User: The target is an HxlR family transcriptional regulator from Bacteroidota: MEIEELSTEQKIKHVQDTLFVMSGKWELPVLIAINAGNIRFKDLQRSVPNITTKVLSKELKDLEINKLVVRTIYNTSPVSIEYRVSPYCKSLKPLVDEMIKWGYNHRIEISK

The starting binder is this nanobody: EVQLVESGGGLVQAGGSLRLSCVASGIDSTLDVAAWYRQPPGNERDWVATIVYGETTYADSVKGRFTVSRDNAKNTLYLQMNSLEPEDTATYYCWDVIAQIWGQGTLVTVSS

Structure prediction before any mutation:
């Protein structure tokens, strides 16, 4: 796909599709934390400031529905659960990296 | 902090029915991923059933007789036990997979 060949309407539509999935307060922070190795619920909650258990549980469910997170249920004694980014989610890494870079520089700019 | 309290246990004759409840208290419990276990007298704790966001699985020994359900509004997990047998005699425990905590247990005694 060549971005330069897209009409303005098409560009807006594709950005809106991305925002529909990624526009929440918690989706990207949770994905970043999982990708950093926080695959257990308690580790995730600890690594994402101010997220409650209820919110984290709902966000993980939503991320799974959107195919960005895979949960695995282990028949250990007792039963346990882990969360990992899906193979499909890895395609978001370049986007997330640029968002992080832009956010860092933006904070510096508005603090002047 | 989360606490789980099981209730509904008691003495019942074979062929009878009981419904167990597990109530989660505290701001961090959802019971969206949870399990029931039972510990027969003098034995180890055995897996009974698991629920993952409404999807249930059962041990072979209880399939067709036991049903797990959840009431989101009451933050309560249920175990409906039908066609009870003396072999079902045990202390029943609720396990919150997300919070990684056990309830205190409720005793079920099935007399022949």
């Amino acid at each position: 796909m060549e971005i330069e060949e897209l009409s303005t309407e098409q560009k807006i539509k594709h950005v809106q599709d991305t925002l529909f999935v990624m526009s929440g307060k918690w989706e990207l922070p949770v994905l970043i934390a999982i990708n950093a190795g926080n695959i257990r619920f308690k580790d995730l909650q600890r690594s994402v400031p101010n997220i409650t258990t209820k919110v984290l549980s709902k966000e993980l469910k939503d991320l799974e529905i959107n195919k960005l997170v895979v949960r695995t249920i282990y028949n250990t004694s007792p039963v346990s659960i882990e969360y990992r980014v899906s193979p499909y989610c890895k395609s978001l890494k370049p986007l997330v990296d640029e968002m992080i870079k832009w956010g860092y520089n933006h904070r510096i700019e508005i603090s002047k | 902090e989360v606490q789980l309290v099981e209730s509904g246990g008691g003495l019942v004759q074979a062929g009878g029915s009981l419904r167990l409840s597990c109530v989660a208290s505290g701001i961090d419990s959802t019971l969206d991923v949870a399990a029931w276990y039972r510990q027969p007298p003098g034995n180890e704790r055995d897996w009974v059933a698991t629920i993952v966001y409404g999807e249930t699985t059962y041990a072979d020994s209880v399939k067709g007789r036991f049903t797990v359900s959840r009431d989101n509004a009451k933050n309560t997990l249920y175990l409906q036990m039908n066609s009870l047998e003396p072999e079902d005699t045990a202390t029943y425990y609720c396990w919150d997979v997300i919070a990684q905590i056990w309830g205190q247990g409720t005793l079920v005694t099935v007399s022949s």

Where is the site?

Expert: The modelled site spans target helices (including F41, K42, T53, S57 and K61), strands (R71, I73, S80, I81 and Y83) and loops (including T52, P78 and V79). Numbering is sequential along each chain, not by an antibody scheme. All structures and effects are computed, not measured by experiment.

User: How does V33→W in the binder's CDR1, with I98→F in CDR3, change binding?

Expert: The pair erodes predicted binding. Neither this design nor the start docks reliably, so contacts cannot say why. The start remains the parent sequence.

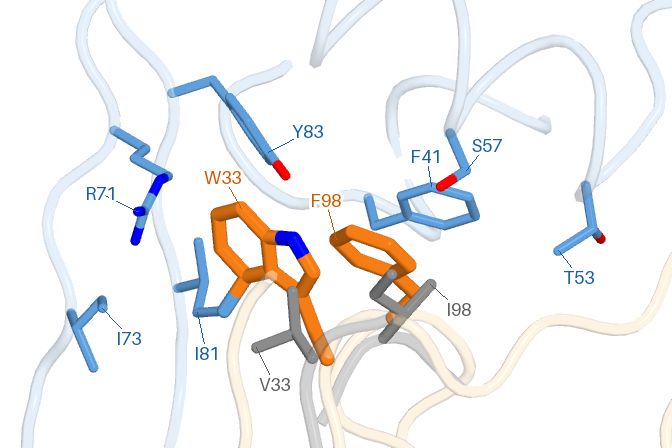
V33→W and I98→F are shown with old side chains gray, new ones orange, and target residues, including F41, S57 and I81, blue. In every panel, a dashed line is a polar contact in that particular model; some don't hold up in repeat predictions, and the text doesn't count them.

User: Does T50→A with Y53→F, both in CDR2, outperform the parent sequence?

Expert: No, it is predicted to underperform. Each substitution removes a hydroxyl, but without a dependable pose the cause is unclear.

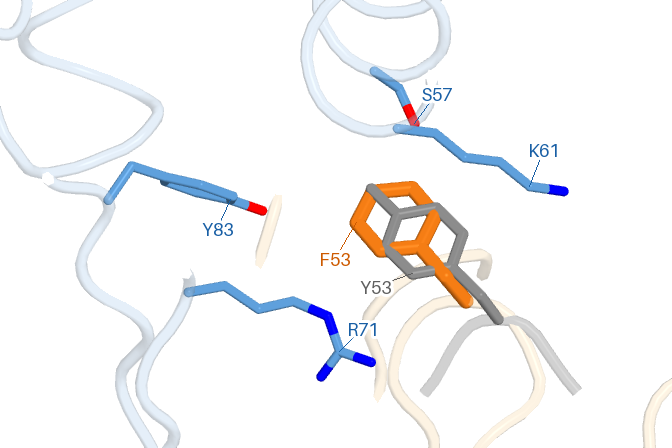
Y53→F is shown with target S57, K61, R71 and Y83.

User: What's the effect of D32→S in CDR1 with V97→I in CDR3?

Expert: Negative, by prediction. Removing a charge and enlarging a hydrophobic side chain leaves the binder's placement unresolved.

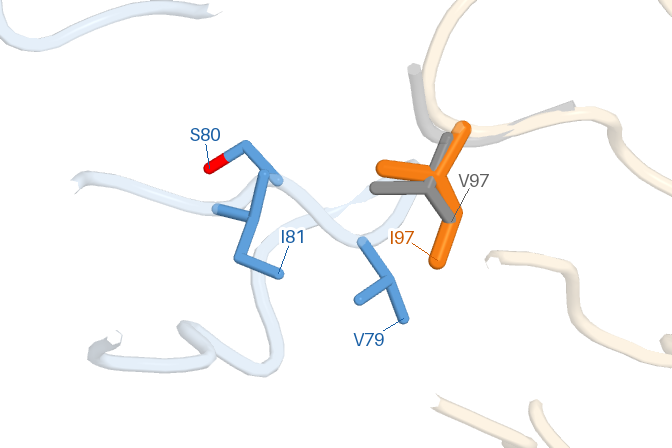
V97→I is shown with target V79, S80 and I81.

User: What is the expected outcome of D32→K alone?

Expert: Binding is likely impaired relative to the parent sequence. This reverses a CDR1 charge, again with no trustworthy contacts to interpret.

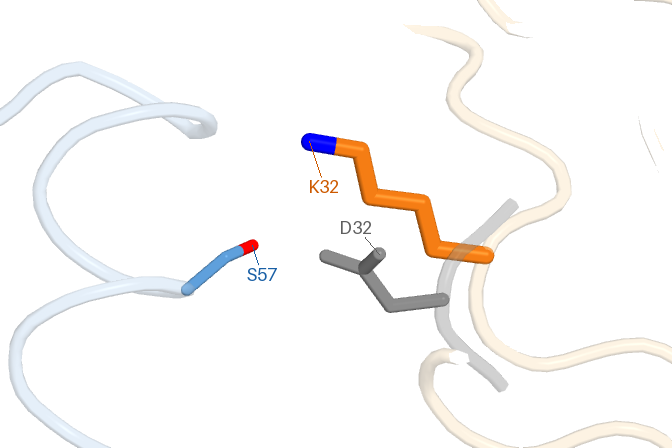
D32→K is shown with target S57.

User: How do Y53→F and I98→F together change binding?

Expert: They boost predicted binding greatly, and this design becomes the parent sequence. A well-defined pose emerges, with binder F53 against target K61 and binder F98 against target F41, S57 and I81. The rings plausibly cover the lysine's hydrocarbon stem and a largely hydrophobic patch. Each substitution appears earlier in a losing pair, so this comparison credits neither alone.

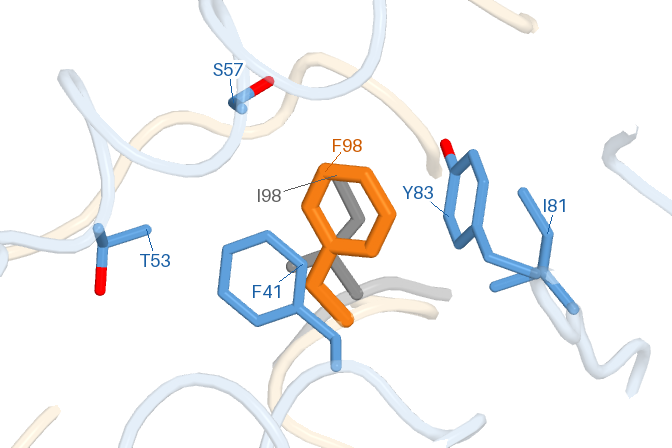
I98→F is shown with target F41, T53, S57, I81 and Y83.

User: Does D28→H in CDR1 outperform the new parent sequence?

Expert: No, it underperforms in the model. Binder D28 hydrogen-bonds to target Q45 and T53 and rests against T52 and T53. Histidine keeps only a backbone hydrogen bond and packing with T53, suggesting that the small carboxylate suits this polar spot better.

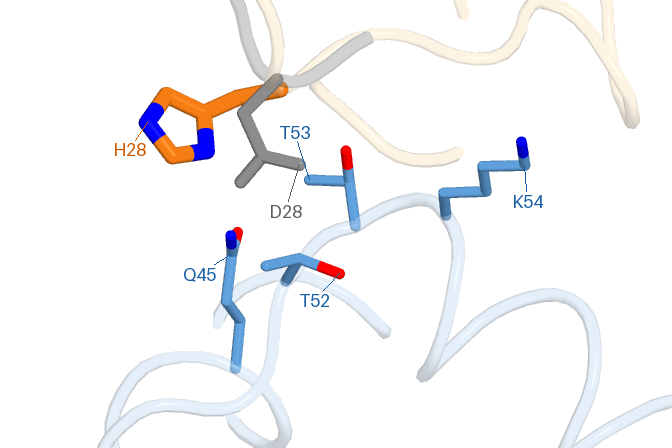
D28→H is shown with target Q45, T52, T53 and K54.

User: What's the effect of D28→N with T30→D?

Expert: Strongly negative, as computed. Both original CDR1 residues touch target T53, and the new design has no reliable placement. Moving the negative charge may disturb that contact, though either substitution could be responsible.

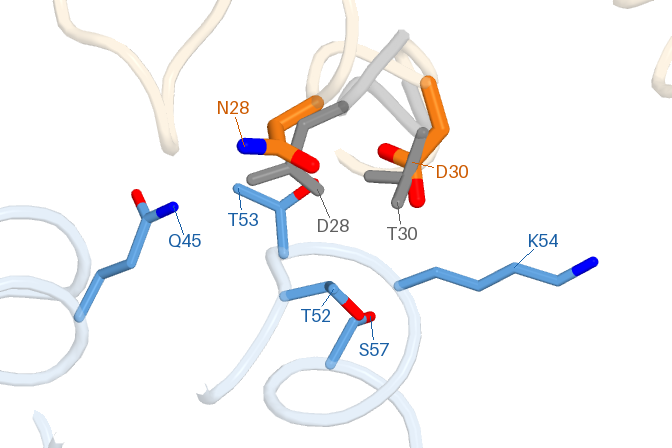
D28→N and T30→D are shown with target residues including Q45, T52 and T53.

User: What is expected of S29→E in CDR1 with V97→R?

Expert: Predicted binding is severely impaired. Binder S29 only grazes target T53 and K54, whereas binder V97 lies along target V79, S80 and I81. The pose becomes uncertain, perhaps because a long, charged arginine fits that mostly nonpolar stretch poorly, but the glutamate may contribute.

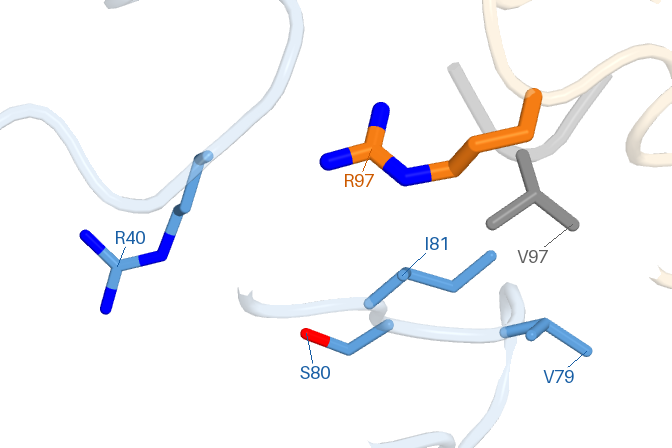
V97→R is shown with target R40, V79, S80 and I81.

User: How does F53→S change binding?

Expert: It sharply erodes modelled binding. The ring's packing against target K61 gives way to glancing contact with K61 and R71. Binder D28 also loses hydrogen bonds to target T53, and binder V97 leaves target V79, so the ring may help seat the other loops.

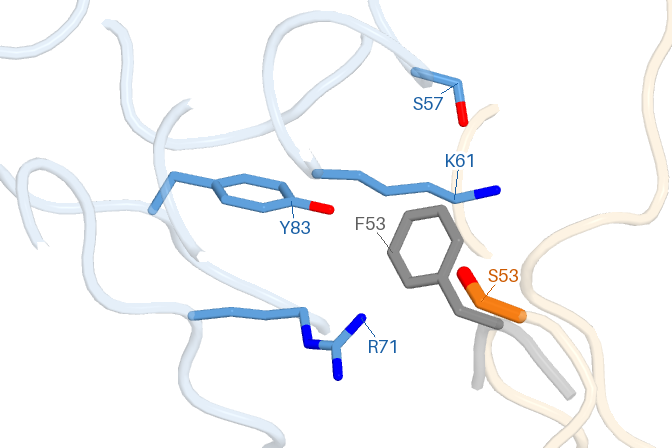
F53→S is shown with target S57, K61, R71 and Y83.

User: Does D28→T with V33→E outperform the parent sequence?

Expert: No, it is predicted to do far worse, with no settled pose. Threonine replaces the aspartate that bonds to target Q45 and T53, while glutamate puts a charge where valine meets target I81. Either could be costly.

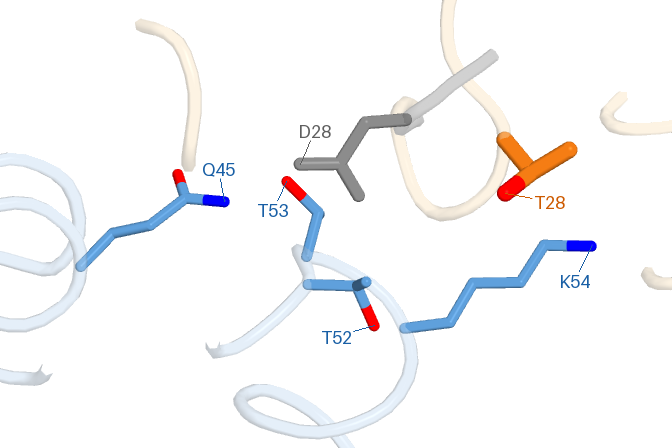
D28→T is laid onto the parent sequence's pose, with target Q45, T52, T53 and K54.

User: What's the effect of D28→S with F53→W?

Expert: Strongly negative in the prediction. Tryptophan still meets target K61, adds L60 and Y83, and hydrogen-bonds to S57. However, serine retains only a backbone hydrogen bond to target T53, binder V33 leaves target I81, and binder A99 loses its backbone bond to target K42. The local gains apparently fail to offset these losses.

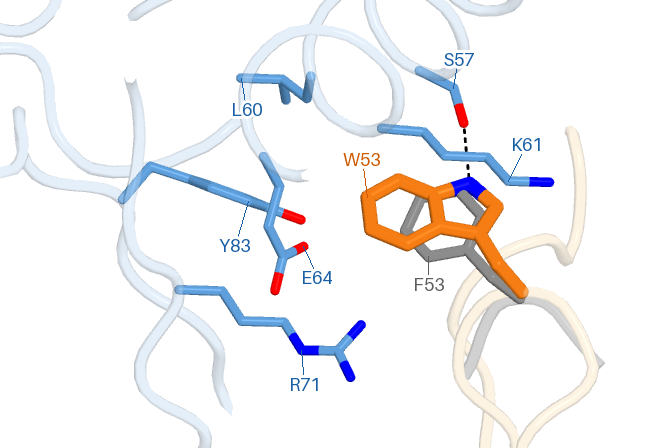
F53→W is shown with target residues including S57, L60, K61 and Y83.

User: What is the expected outcome of W95→F with Q100→R, both in CDR3?

Expert: Binding is predicted to improve, and both join the parent sequence. Binder F95 keeps the packing against target P78 but gives up tryptophan's hydrogen bond to the V79 backbone. Binder R100 now bonds to that backbone and lies against target S80, whereas glutamine only brushes target R40 and K42. Arginine may take over the hydrogen-bond donor's role, though neither substitution is tested alone.

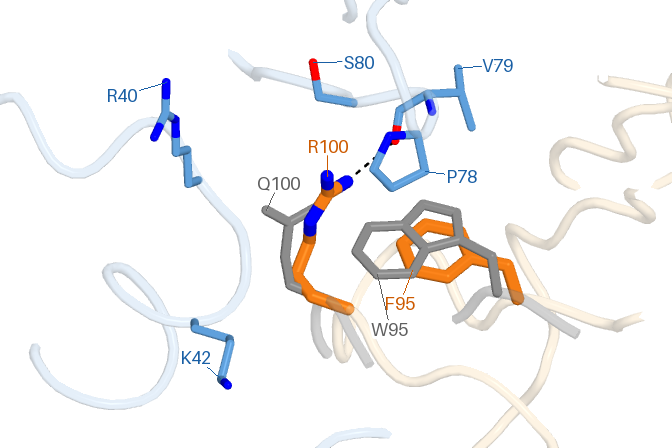
W95→F and Q100→R are shown with target residues including P78, V79 and S80.

User: How does E55→Y in CDR2 change binding?

Expert: It greatly erodes predicted binding. Binder E55 forms a salt bridge with target R71 that neutral tyrosine cannot replace, which may explain why the design no longer docks convincingly.

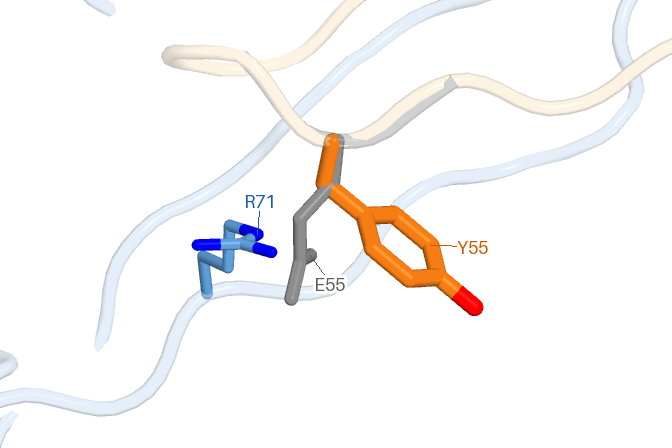
E55→Y is laid onto the parent sequence's pose, with target R71.

User: Does the reversion F98→I outperform the parent sequence?

Expert: No, its computed binding is far poorer. Binder F98 sits against target F41, S57, I81 and Y83, while isoleucine leaves the pose undetermined. This isolates position 98 and suggests that the patch favors a broad aromatic ring over a branched aliphatic group.

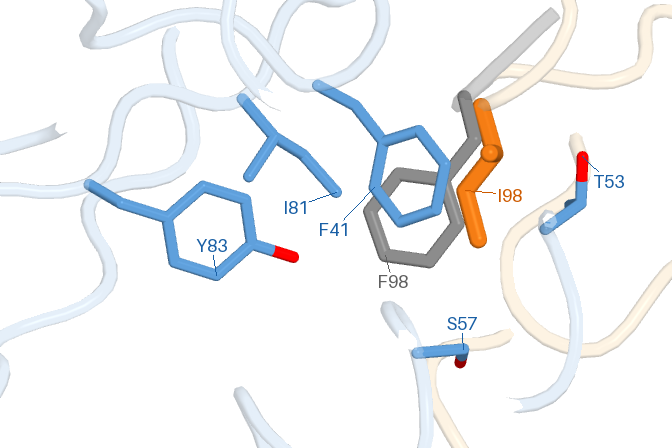
F98→I is shown with target F41, T53, S57, I81 and Y83.

User: What's the effect of V33→T?

Expert: Strongly negative, by prediction, with no reliable pose. Threonine resembles valine in shape but swaps a methyl for a hydroxyl, so polarity is probably unwelcome beside target I81 or within the binder's own loop.

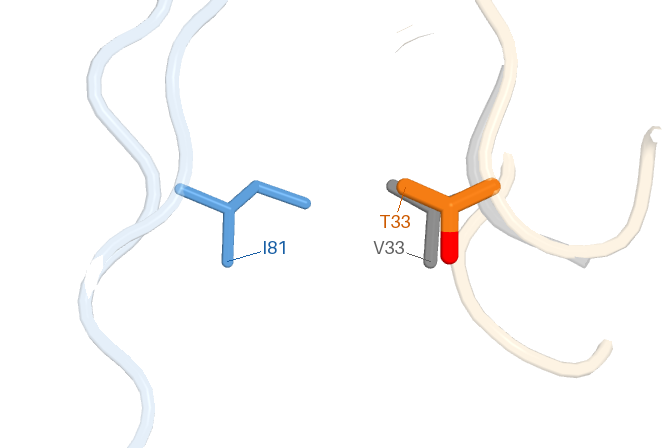
V33→T is shown with target I81.

User: What is expected of F53→D?

Expert: Modelled binding is severely impaired. Phenylalanine rests against target S57 and K61; aspartate still touches K61 and forms salt bridges with K61 and R71. Yet binder E55 loses its own bridge to R71, and binder F98 and R100 lose packing against target S57 and S80, respectively. The new charge may compete with E55 and shift the interface.

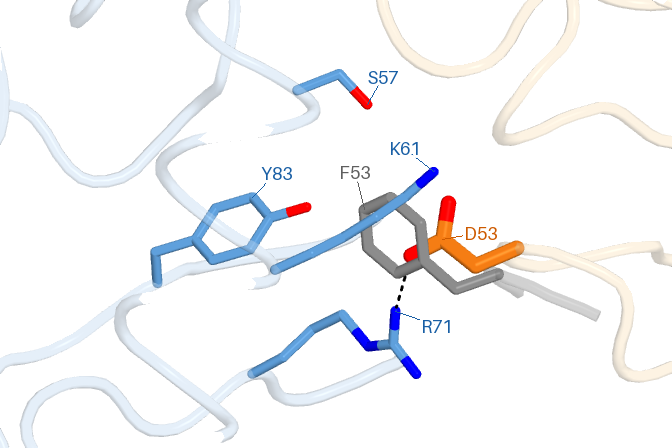
F53→D is shown with target S57, K61, R71 and Y83.

User: How does S29→A with F95→V change binding?

Expert: It sharply erodes predicted binding and leaves the placement uncertain. Binder S29 hardly meets the target, so losing the F95 ring against target P78 is the likelier cause, though the two are not separated.

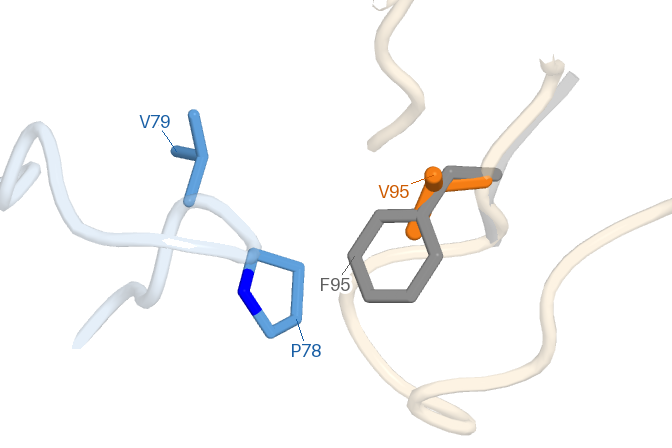
F95→V is shown with target P78 and V79.

User: Does A99→M in CDR3 outperform the parent sequence?

Expert: Yes, it is predicted to, and it is kept. Alanine scarcely reaches target K42, whereas the longer, flexible methionine lies against both F41 and K42. That added nonpolar contact seems to outweigh the loss of packing between binder V33 and target I81.

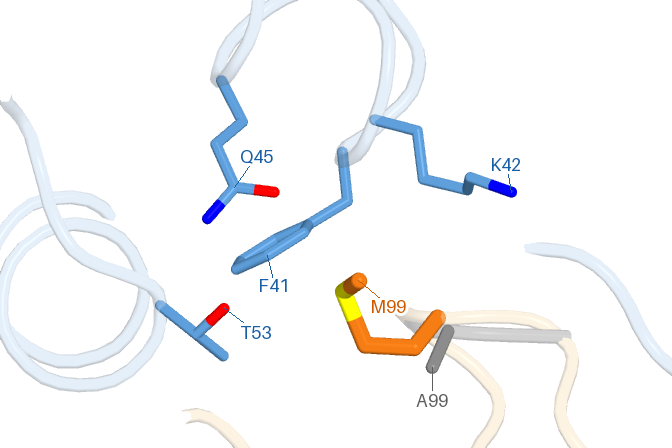
A99→M is shown with target F41, K42, Q45 and T53.

User: Which design is best overall?

Expert: The one carrying Y53→F, W95→F, I98→F, A99→M and Q100→R, which has a confidently modelled interface and far better predicted binding than the start: EVQLVESGGGLVQAGGSLRLSCVASGIDSTLDVAAWYRQPPGNERDWVATIVFGETTYADSVKGRFTVSRDNAKNTLYLQMNSLEPEDTATYYCFDVFMRIWGQGTLVTVSS

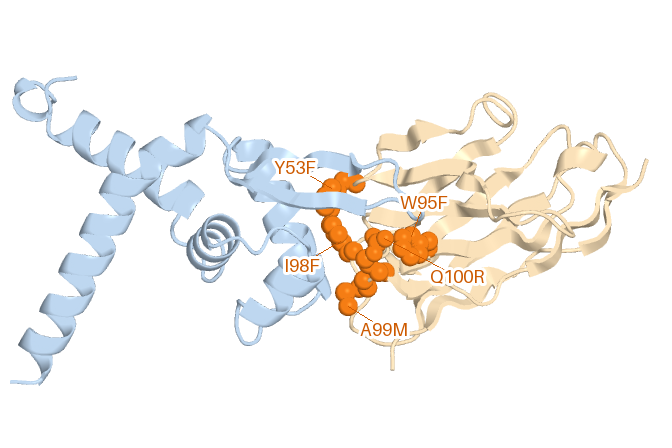
The final complex shows the target in pale blue and the binder in pale orange, with substituted side chains as orange spheres.

User: What does this target want from a binder?

Expert: The predictions favor a largely hydrophobic CDR3: F98 against target F41, I81 and Y83, M99 against target F41 and K42, V97 along target V79 to I81, and an aromatic residue at 95 against target P78. In CDR2, they favor F53 against target K61.

Around this packing, they favor specific polar partners: binder D28 with target T53, binder E55 with target R71, and binder R100 with the target backbone at P78 and V79.

They disfavor a small polar or acidic residue at binder position 53, polarity at 33, losing the ring at 98, and replacing the acids at 28 or 55. Extra contacts at one position can accompany a worse prediction when established ones are lost elsewhere.